Student: Which surface of the target does this binder cover?

Tutor: The target is CheW, a bacterial chemotaxis protein. The binder, a 65-residue minibinder, lies across a mostly greasy surface built from strands and loops, with a few polar and charged groups at its edges. Its first and third helices do most of the touching, helped by the loop before the third. Both the structures and the outcomes here are computed: a model predicts each complex, its confidence in the interface decides how a swap is judged, and nothing has been measured in a lab.

Student: Here are the two sequences we start from.
Target, CheW: MKRETQFCTFRVGEHLCGIAVLDVREILMQRELTPVPLAPPSVKGLMNLRGGVVPAIDLRMRLGQPQHDDGEATHVIVRTDDETTSLMVDAVEDVITVTDDSFEAPPQSLTGLERDCITGVHKLDGRLLLILDARRIVQPEES
Starting binder: QENFRDFFLFLELLEKLDPKDKEKAKKDFEELYKKIEKLFPKNTFIYRILIKALEKLFDKFFKKQ

Computed backbone of the complex, before any changes:
Amino acid sequence: MKRETQFCTFRVGEHLCGIAVLDVREILMQRELTPVPLAPPSVKGLMNLRGGVVPAIDLRMRLGQPQHDDGEATHVIVRTDDETTSLMVDAVEDVITVTDDSFEAPPQSLTGLERDCITGVHKLDGRLLLILDARRIVQPEES
Amino acid sequence: QENFRDFFLFLELLEKLDPKDKEKAKKDFEELYKKIEKLFPKNTFIYRILIKALEKLFDKFFKKQ
């Protein structure tokens, strides 16, 4: 039996990315953020989510993509290891189902991307789906 | 709601830091570190962000390069 995995997909710059649906708790539009002085550039700020303090990470910056003033970002709220984080993305797209048969390690030819949070890719019709690991996104120790 | 209130107090103290009063600033930094330790476990992303940010700010106040 082929193993199927569902990904919540979203655009970050020119790339289509996905996070396992099981890690996604909710999608939010427009949130007020409190900046943190001297935080890493990818940390846009902190938000109040139902009384909890949640960091918001700009995935364009986390992946090394160019910054554009495109208006407001969408927040994909993820939970891993009892920690909640907001991933700021350009636009949420469909939930897609893929099988292990189409999974590949990230190609060495991927350039212009910070690759440490990309665990693999799936080839779709003319597009590449970059699989992100939320746990790796929040590991800022190497920088 | 105690964590939420303590976080707002952290933000207020952070905004009140005065580089001109080094003795008060040292005490304020000690209190800021204490608040982070109380609010967040050391193995969390938010703890690491806040601690590193505070360390960098301390260096700017007292090392002036």
The first design is F4R + T44Y + A53N. Phe4 is on the binder's first helix, Thr44 in the loop before the third, and Ala53 on the third helix. What happens?

Tutor: It scores below the parent, so the starting binder stays the parent. Phe4 packs on the target's Asn48, while Arg4 makes only faint contacts there. Tyr44 and Asn53 do gain hydrogen bonds, to the backbone of the target's Asp82 and Leu38, but the whole pose shifts and binder Ile46 loses its hold on Leu46 and Val53. Perhaps those polar gains don't repay the lost greasy packing; the three swaps can't be separated.

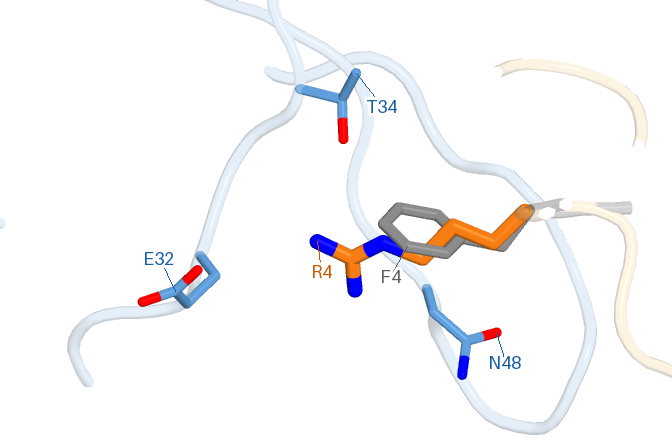
Close-up of F4R, with the old side chain in gray, the new one in orange and the target's Glu32, Thr34 and Asn48 in blue. Here and below, any dashes link polar atoms that lie close in one sampled model; only those that persist from model to model count as bonds in the text.

Student: Next is L14R, further along the first helix.

Tutor: The model sees no real difference, and the parent is kept. Leu14 packs on the target's Pro37; Arg14 only grazes it. This contact seems to carry little weight, perhaps because it is a single small patch.

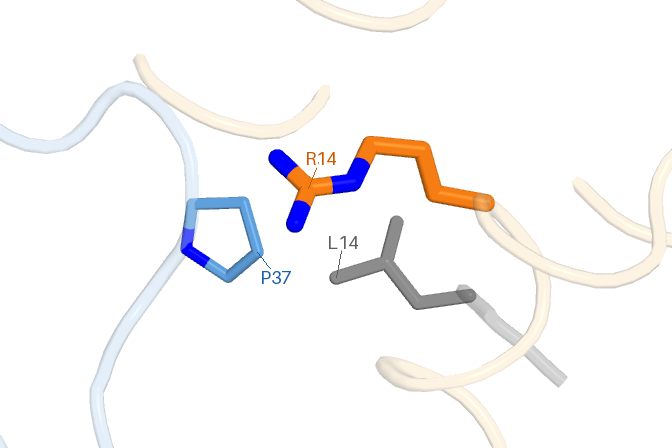
Close-up of L14R beside the target's Pro37.

Student: What about L14M + F45I? Phe45 opens the third helix.

Tutor: This one scores level with the parent, which stays. Met14 still packs on Pro37. Phe45 reaches Val43, Pro55, Ile57, Val138 and Pro140 of the target, whereas the smaller Ile45 keeps only Val138 from that list and adds Glu83. The backbone hydrogen bond from position 45 to Glu83 survives, which may help the design hold its level.

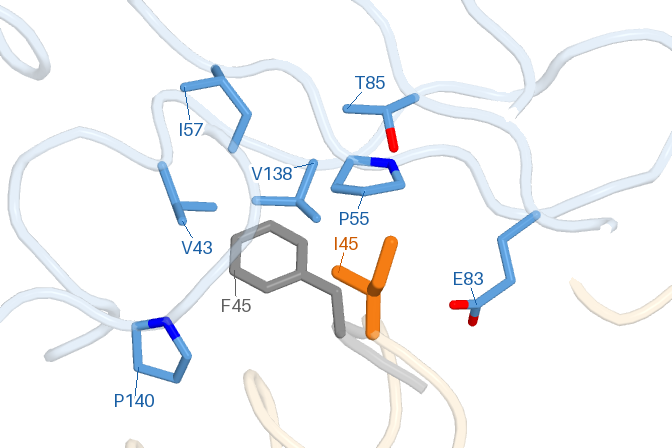
Close-up of F45I with the target's Val43, Pro55, Ile57, Glu83, Thr85, Val138 and Pro140.

Student: Now N3D + F4I, two neighbors near the start of the first helix.

Tutor: It scores above the parent and becomes the new one. Residue 3 has no steady contact with the target before or after. Phe4 sits on polar Asn48, while Ile4 packs on Val53, and binder Phe8 now packs on Met47, Asn48 and Val53. A greasy side chain meeting greasy Val53 is a plausible reason, though the two swaps are tested only together.

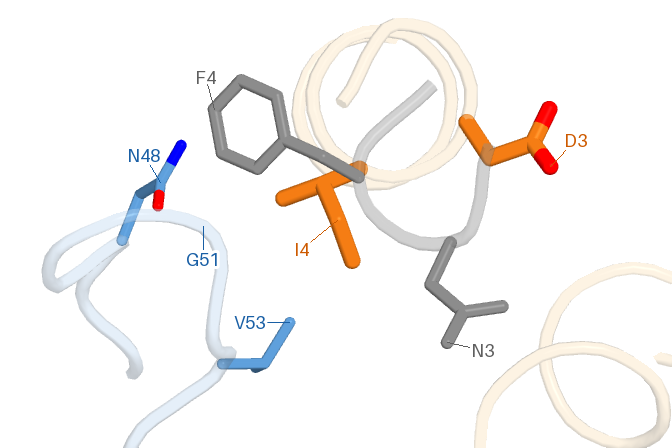
Close-up of N3D and F4I near the target's Asn48, Gly51 and Val53.

Student: On that parent, F45K puts a charge where Phe45 packs on Pro55, Ile57 and Val138.

Tutor: It is more likely to bind, by the model, and is carried forward as the parent. Lys45 gives up Pro55 and Ile57 but still packs on Val138, along with Gln139 and Pro140. It adds a hydrogen bond to the target's Thr85 and keeps the backbone one to Glu83. A long chain with a positive end probably suits this spot, which is part greasy and part acidic.

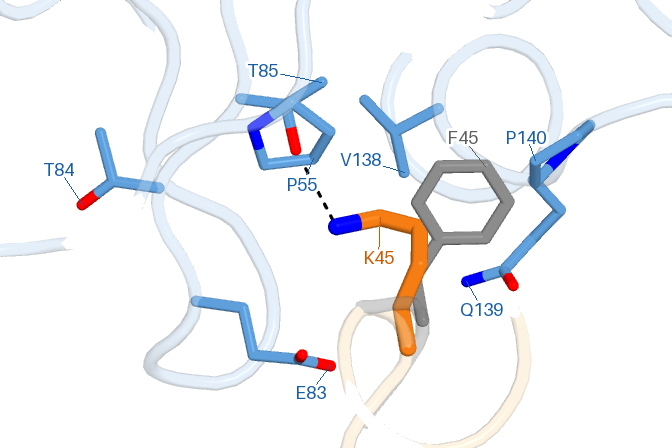
Close-up of F45K with the target's Pro55, Glu83, Thr84, Thr85, Val138, Gln139 and Pro140.

Student: Then F8A + I46H. Phe8 is on the first helix, and Ile46 on the third.

Tutor: It scores far below the parent, which stays. Phe8 packs on Thr34, Leu46, Met47, Asn48 and Val53, and Ile46 on Leu46, Val53 and Pro55. With both changed, the model can't settle on a way for the chains to dock, so there are no new contacts to trust. Removing one large greasy side chain and making another polar likely hurts, but the shares are unknown.

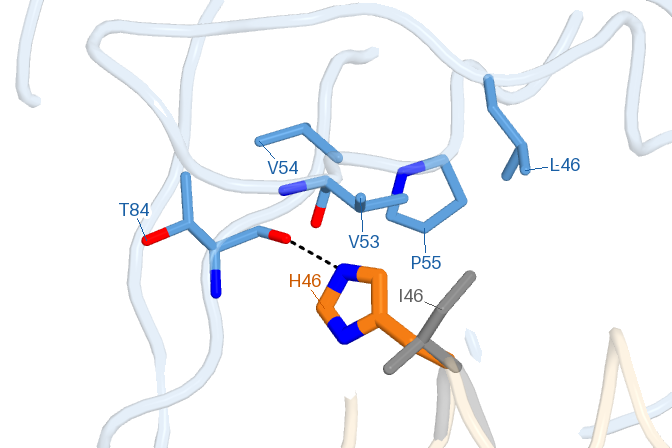
Close-up of I46H near the target's Leu46, Val53, Val54, Pro55 and Thr84.

Student: Next, E31K + T44S + F61I, on the second helix, the loop and the third helix.

Tutor: This design scores below the parent, so nothing is carried forward. Residues 31 and 61 have no steady contact with the target in either version. Thr44 packs on Glu83, and the smaller Ser44 only brushes it. The contacts don't account for the drop, and the trio can't be untangled here.

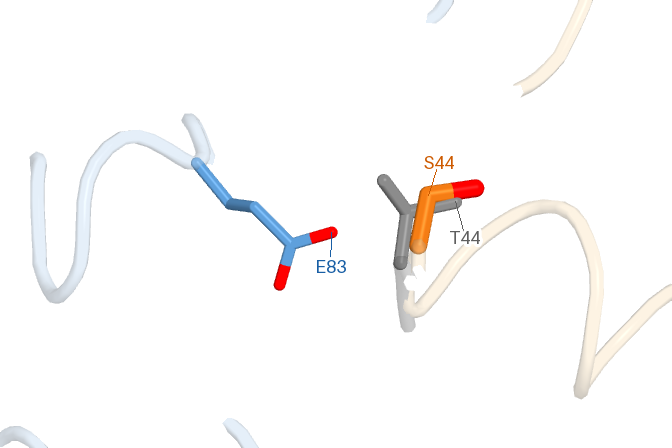
Close-up of T44S, from the design with E31K and F61I, beside the target's Glu83.

Student: And K56W, on the third helix?

Tutor: It is much less likely to bind, by the model, and the parent stays. Lys56 packs on the target's Leu38 and hydrogen-bonds to Ser143. With Trp56 the predicted docking falls apart. Trp is bulky and can't replace the charged end of Lys, so poor fit is a fair guess.

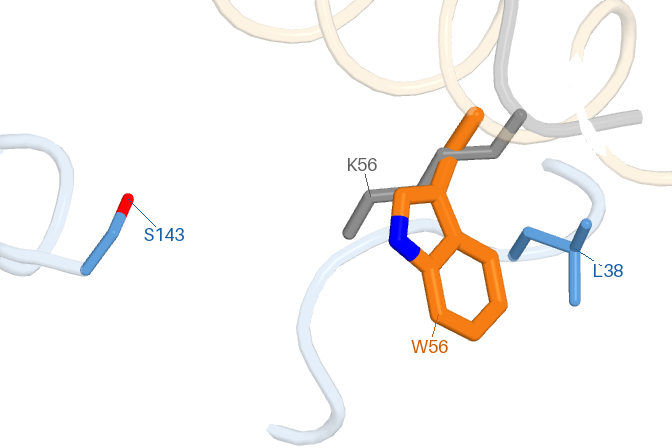
Close-up of K56W with the target's Leu38 and Ser143.

Student: T44S again, this time alone.

Tutor: There is no meaningful change, and the parent is kept. Ser44 again touches Glu83 only lightly, while binder Leu11 picks up Val36. Losing one methyl group at this edge seems to matter little, so T44S is unlikely to explain the earlier trio's drop by itself.

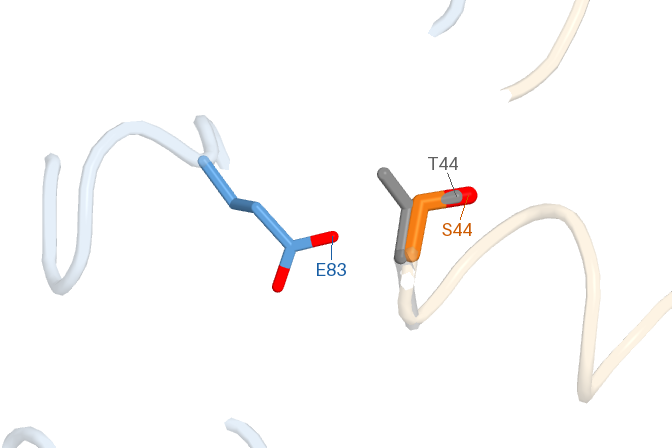
Close-up of T44S as a single swap beside the target's Glu83.

Student: L11I + L57R changes one Leu on the first helix and one on the third.

Tutor: It scores below the parent, which remains in place. Leu11 packs on Thr34 and Leu46, but Ile11 keeps only Thr34. Leu57 packs on Pro37 and Leu38, while Arg57 barely meets them. Less greasy packing at both ends may be the cause, with no way to divide the blame.

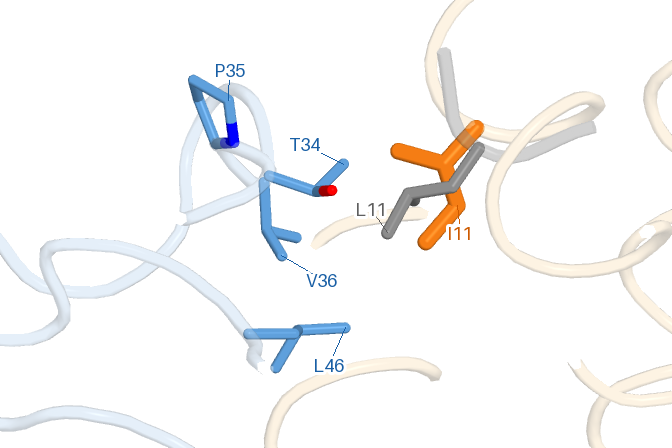
Close-up of L11I with the target's Thr34, Pro35, Val36 and Leu46.

Student: E12T + T44R + I49V touches the first helix, the loop and the third helix.

Tutor: It falls far below the parent, and the parent stays. Ile49 packs on Val43, Pro55 and Pro140; the shorter Val49 keeps only Val43. Thr12 loses a faint contact with Thr34, and Arg44 merely brushes Glu83. Lys56 also loses its hydrogen bond to Ser143. The lost packing fits the direction, but the size of the fall isn't explained by any one swap.

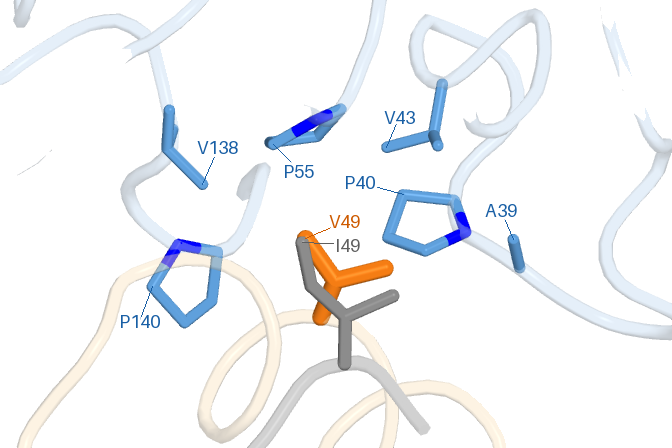
Close-up of I49V with the target's Ala39, Pro40, Val43, Pro55, Val138 and Pro140.

Student: What does E12T + I46W do?

Tutor: It scores below the parent, so the parent holds. Trp46 actually touches more of the target: Val43, Pro55, Ile57, Glu83, Thr85 and Val138, with hydrogen bonds to Glu83 and Thr85. It leaves Leu46 and Val53, though, and Lys56 loses Ser143. Thr12 is as faint on Thr34 as Glu12. Trp's bulk may disturb its neighbors, but the contacts alone don't explain the result.

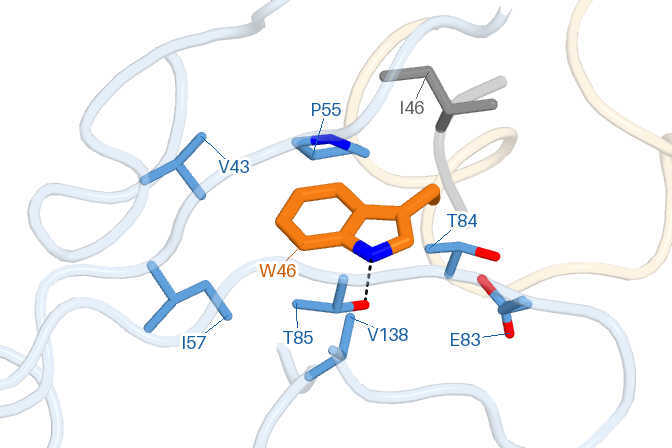
Close-up of I46W with the target's Val43, Pro55, Ile57, Glu83, Thr84, Thr85 and Val138.

Student: L57A tests Leu57 by itself.

Tutor: It is less likely to bind, by the model, and isn't adopted. Leu57 packs on Pro37 and Leu38, whereas Ala57 only skims Leu38. Since this is a lone swap, the drop belongs to it, and the loss of greasy surface is the likely reason.

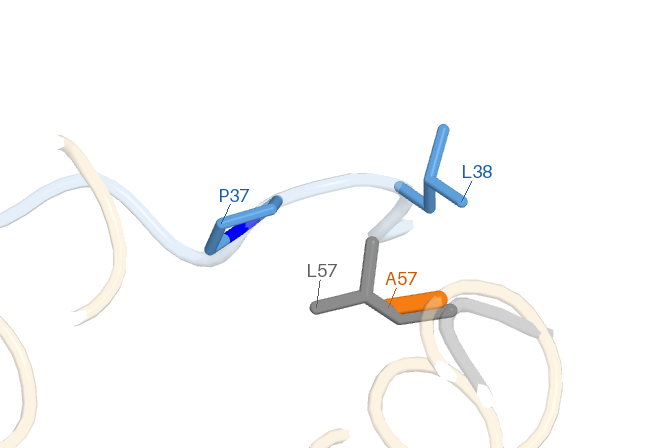
Close-up of L57A with the target's Pro37 and Leu38.

Student: Then E12H + L50W + K56Y, one on the first helix and two on the third.

Tutor: It scores far below the parent, which stays. Leu50 packs on Val36, and Lys56 on Leu38 with its bond to Ser143. The model finds no dependable docking for the changed binder. Two bulky aromatic rings may not fit, but the three swaps are never separated.

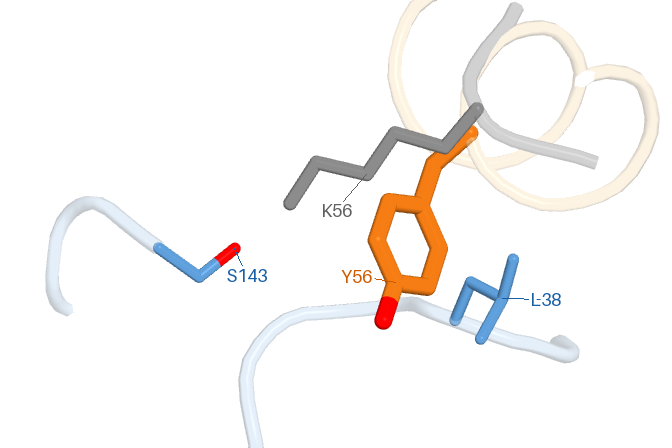
Close-up of K56Y with the target's Leu38 and Ser143.

Student: E12R + I46V + K64L combines the first helix with two places on the third.

Tutor: It scores above the parent and takes its place. Glu12 barely meets Thr34, while Arg12 packs on it. Val46 keeps Pro55 but lets go of Leu46 and Val53, and binder Leu50 gains Leu46. Residue 64 has no steady contact either way. Arg12's longer reach may help, though the gain belongs to the trio.

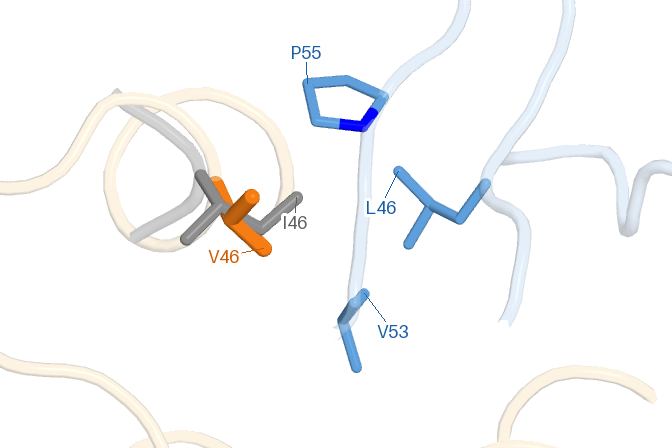
Close-up of I46V with the target's Leu46, Val53 and Pro55.

Student: From there, K45R + A53M, both on the third helix.

Tutor: This scores below the parent, so both swaps are dropped. Lys45 has a salt bridge with Glu83, a hydrogen bond to Thr85 and packing on Val138 and Pro140. Arg45 keeps Val138 and bonds to the backbone of Val138 and Gln139, but loses the salt bridge. Met53 trades Ala39 for Val36 and Pro37. Losing the charge pairing is one plausible cause; Met53 could be another.

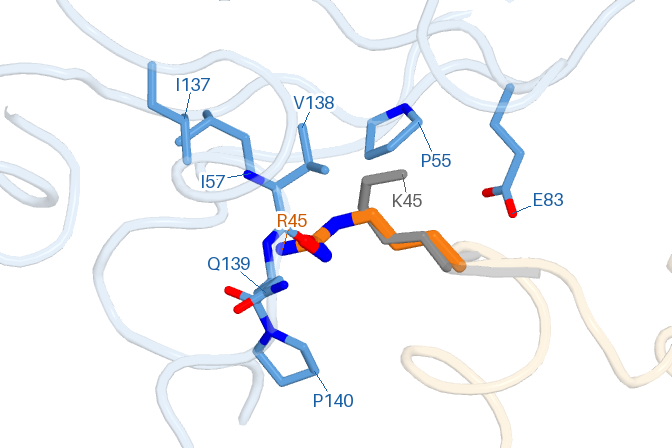
Close-up of K45R with the target's Pro55, Ile57, Glu83, Ile137, Val138, Gln139 and Pro140.

Student: L11T + L14M + T44R?

Tutor: It is far less likely to bind, by the model, and the parent stays. Leu11 packs on Thr34, Val36 and Leu46; Thr11 only grazes Pro35 and Pro37. Met14 still packs on Pro37, and Arg44 barely meets Glu83. Phe8 also loses Leu46, Met47 and Asn48. A small polar Thr in a greasy patch is a likely contributor, not a proven one.

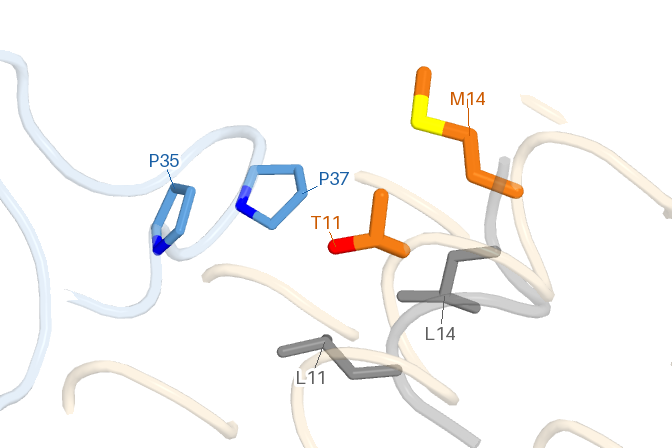
Close-up of L11T and L14M with the target's Pro35 and Pro37.

Student: And Q65N, at the binder's very end?

Tutor: The score doesn't really move, and the parent is unchanged. Neither Gln65 nor Asn65 has a steady contact with the target, which fits a swap that makes no difference.

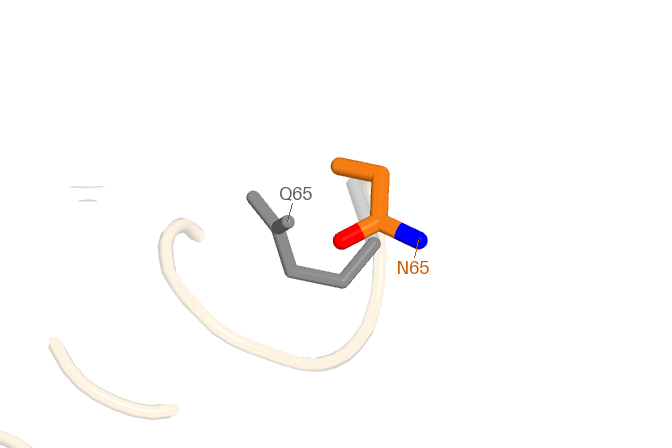
Close-up of Q65N, with no target residue close enough to be drawn.

Student: So which design comes out on top?

Tutor: The parent carrying N3D + F4I, F45K and E12R + I46V + K64L. It scores far above the starting binder, though whether it really binds is unknown.
Best design: QEDIRDFFLFLRLLEKLDPKDKEKAKKDFEELYKKIEKLFPKNTKVYRILIKALEKLFDKFFKLQ

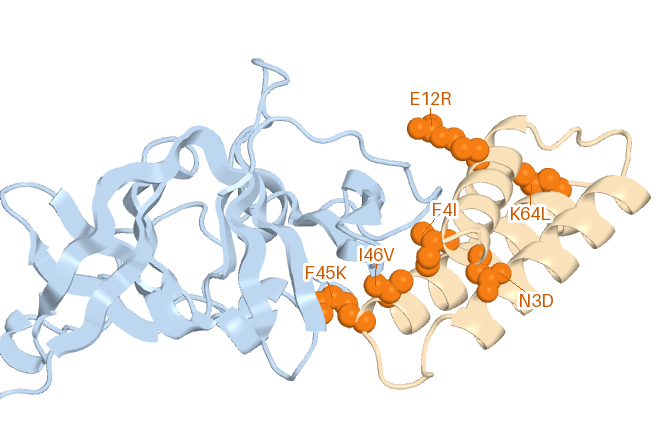
The whole complex, with the target in pale blue, the binder in pale orange and the side chains that differ from the start as orange spheres.

Student: What does this target want from a binder, then?

Tutor: The predictions favor greasy side chains on the first helix: Ile4 on Val53, Phe8 across Leu46, Met47 and Val53, and Leu11 on Val36 and Leu46. On the third helix they favor Leu57 over Ala, the clearest single lesson about packing, and probably Ile49 and Leu50 as they are. Position 46 looks best with a modest greasy residue, since Val sits in the best design while His and Trp appear only in losing pairs.

Lys is favored at two places. At 45 it beats Phe directly, near Glu83 and Thr85, and Arg there is doubtful. At 56 it meets Leu38 and Ser143, and Trp is strongly disfavored. Arg12 over Thr34 is promising but untested alone. Positions 14, 44 and 65 tolerate the single swaps tried, L14R, T44S and Q65N, so they are poor places to look for large gains. The main things to avoid are bulky rings at 56 and trimming the greasy contacts on Pro37 and Leu38; small or polar replacements at 8 and 11 look risky too, though they are only seen alongside other swaps.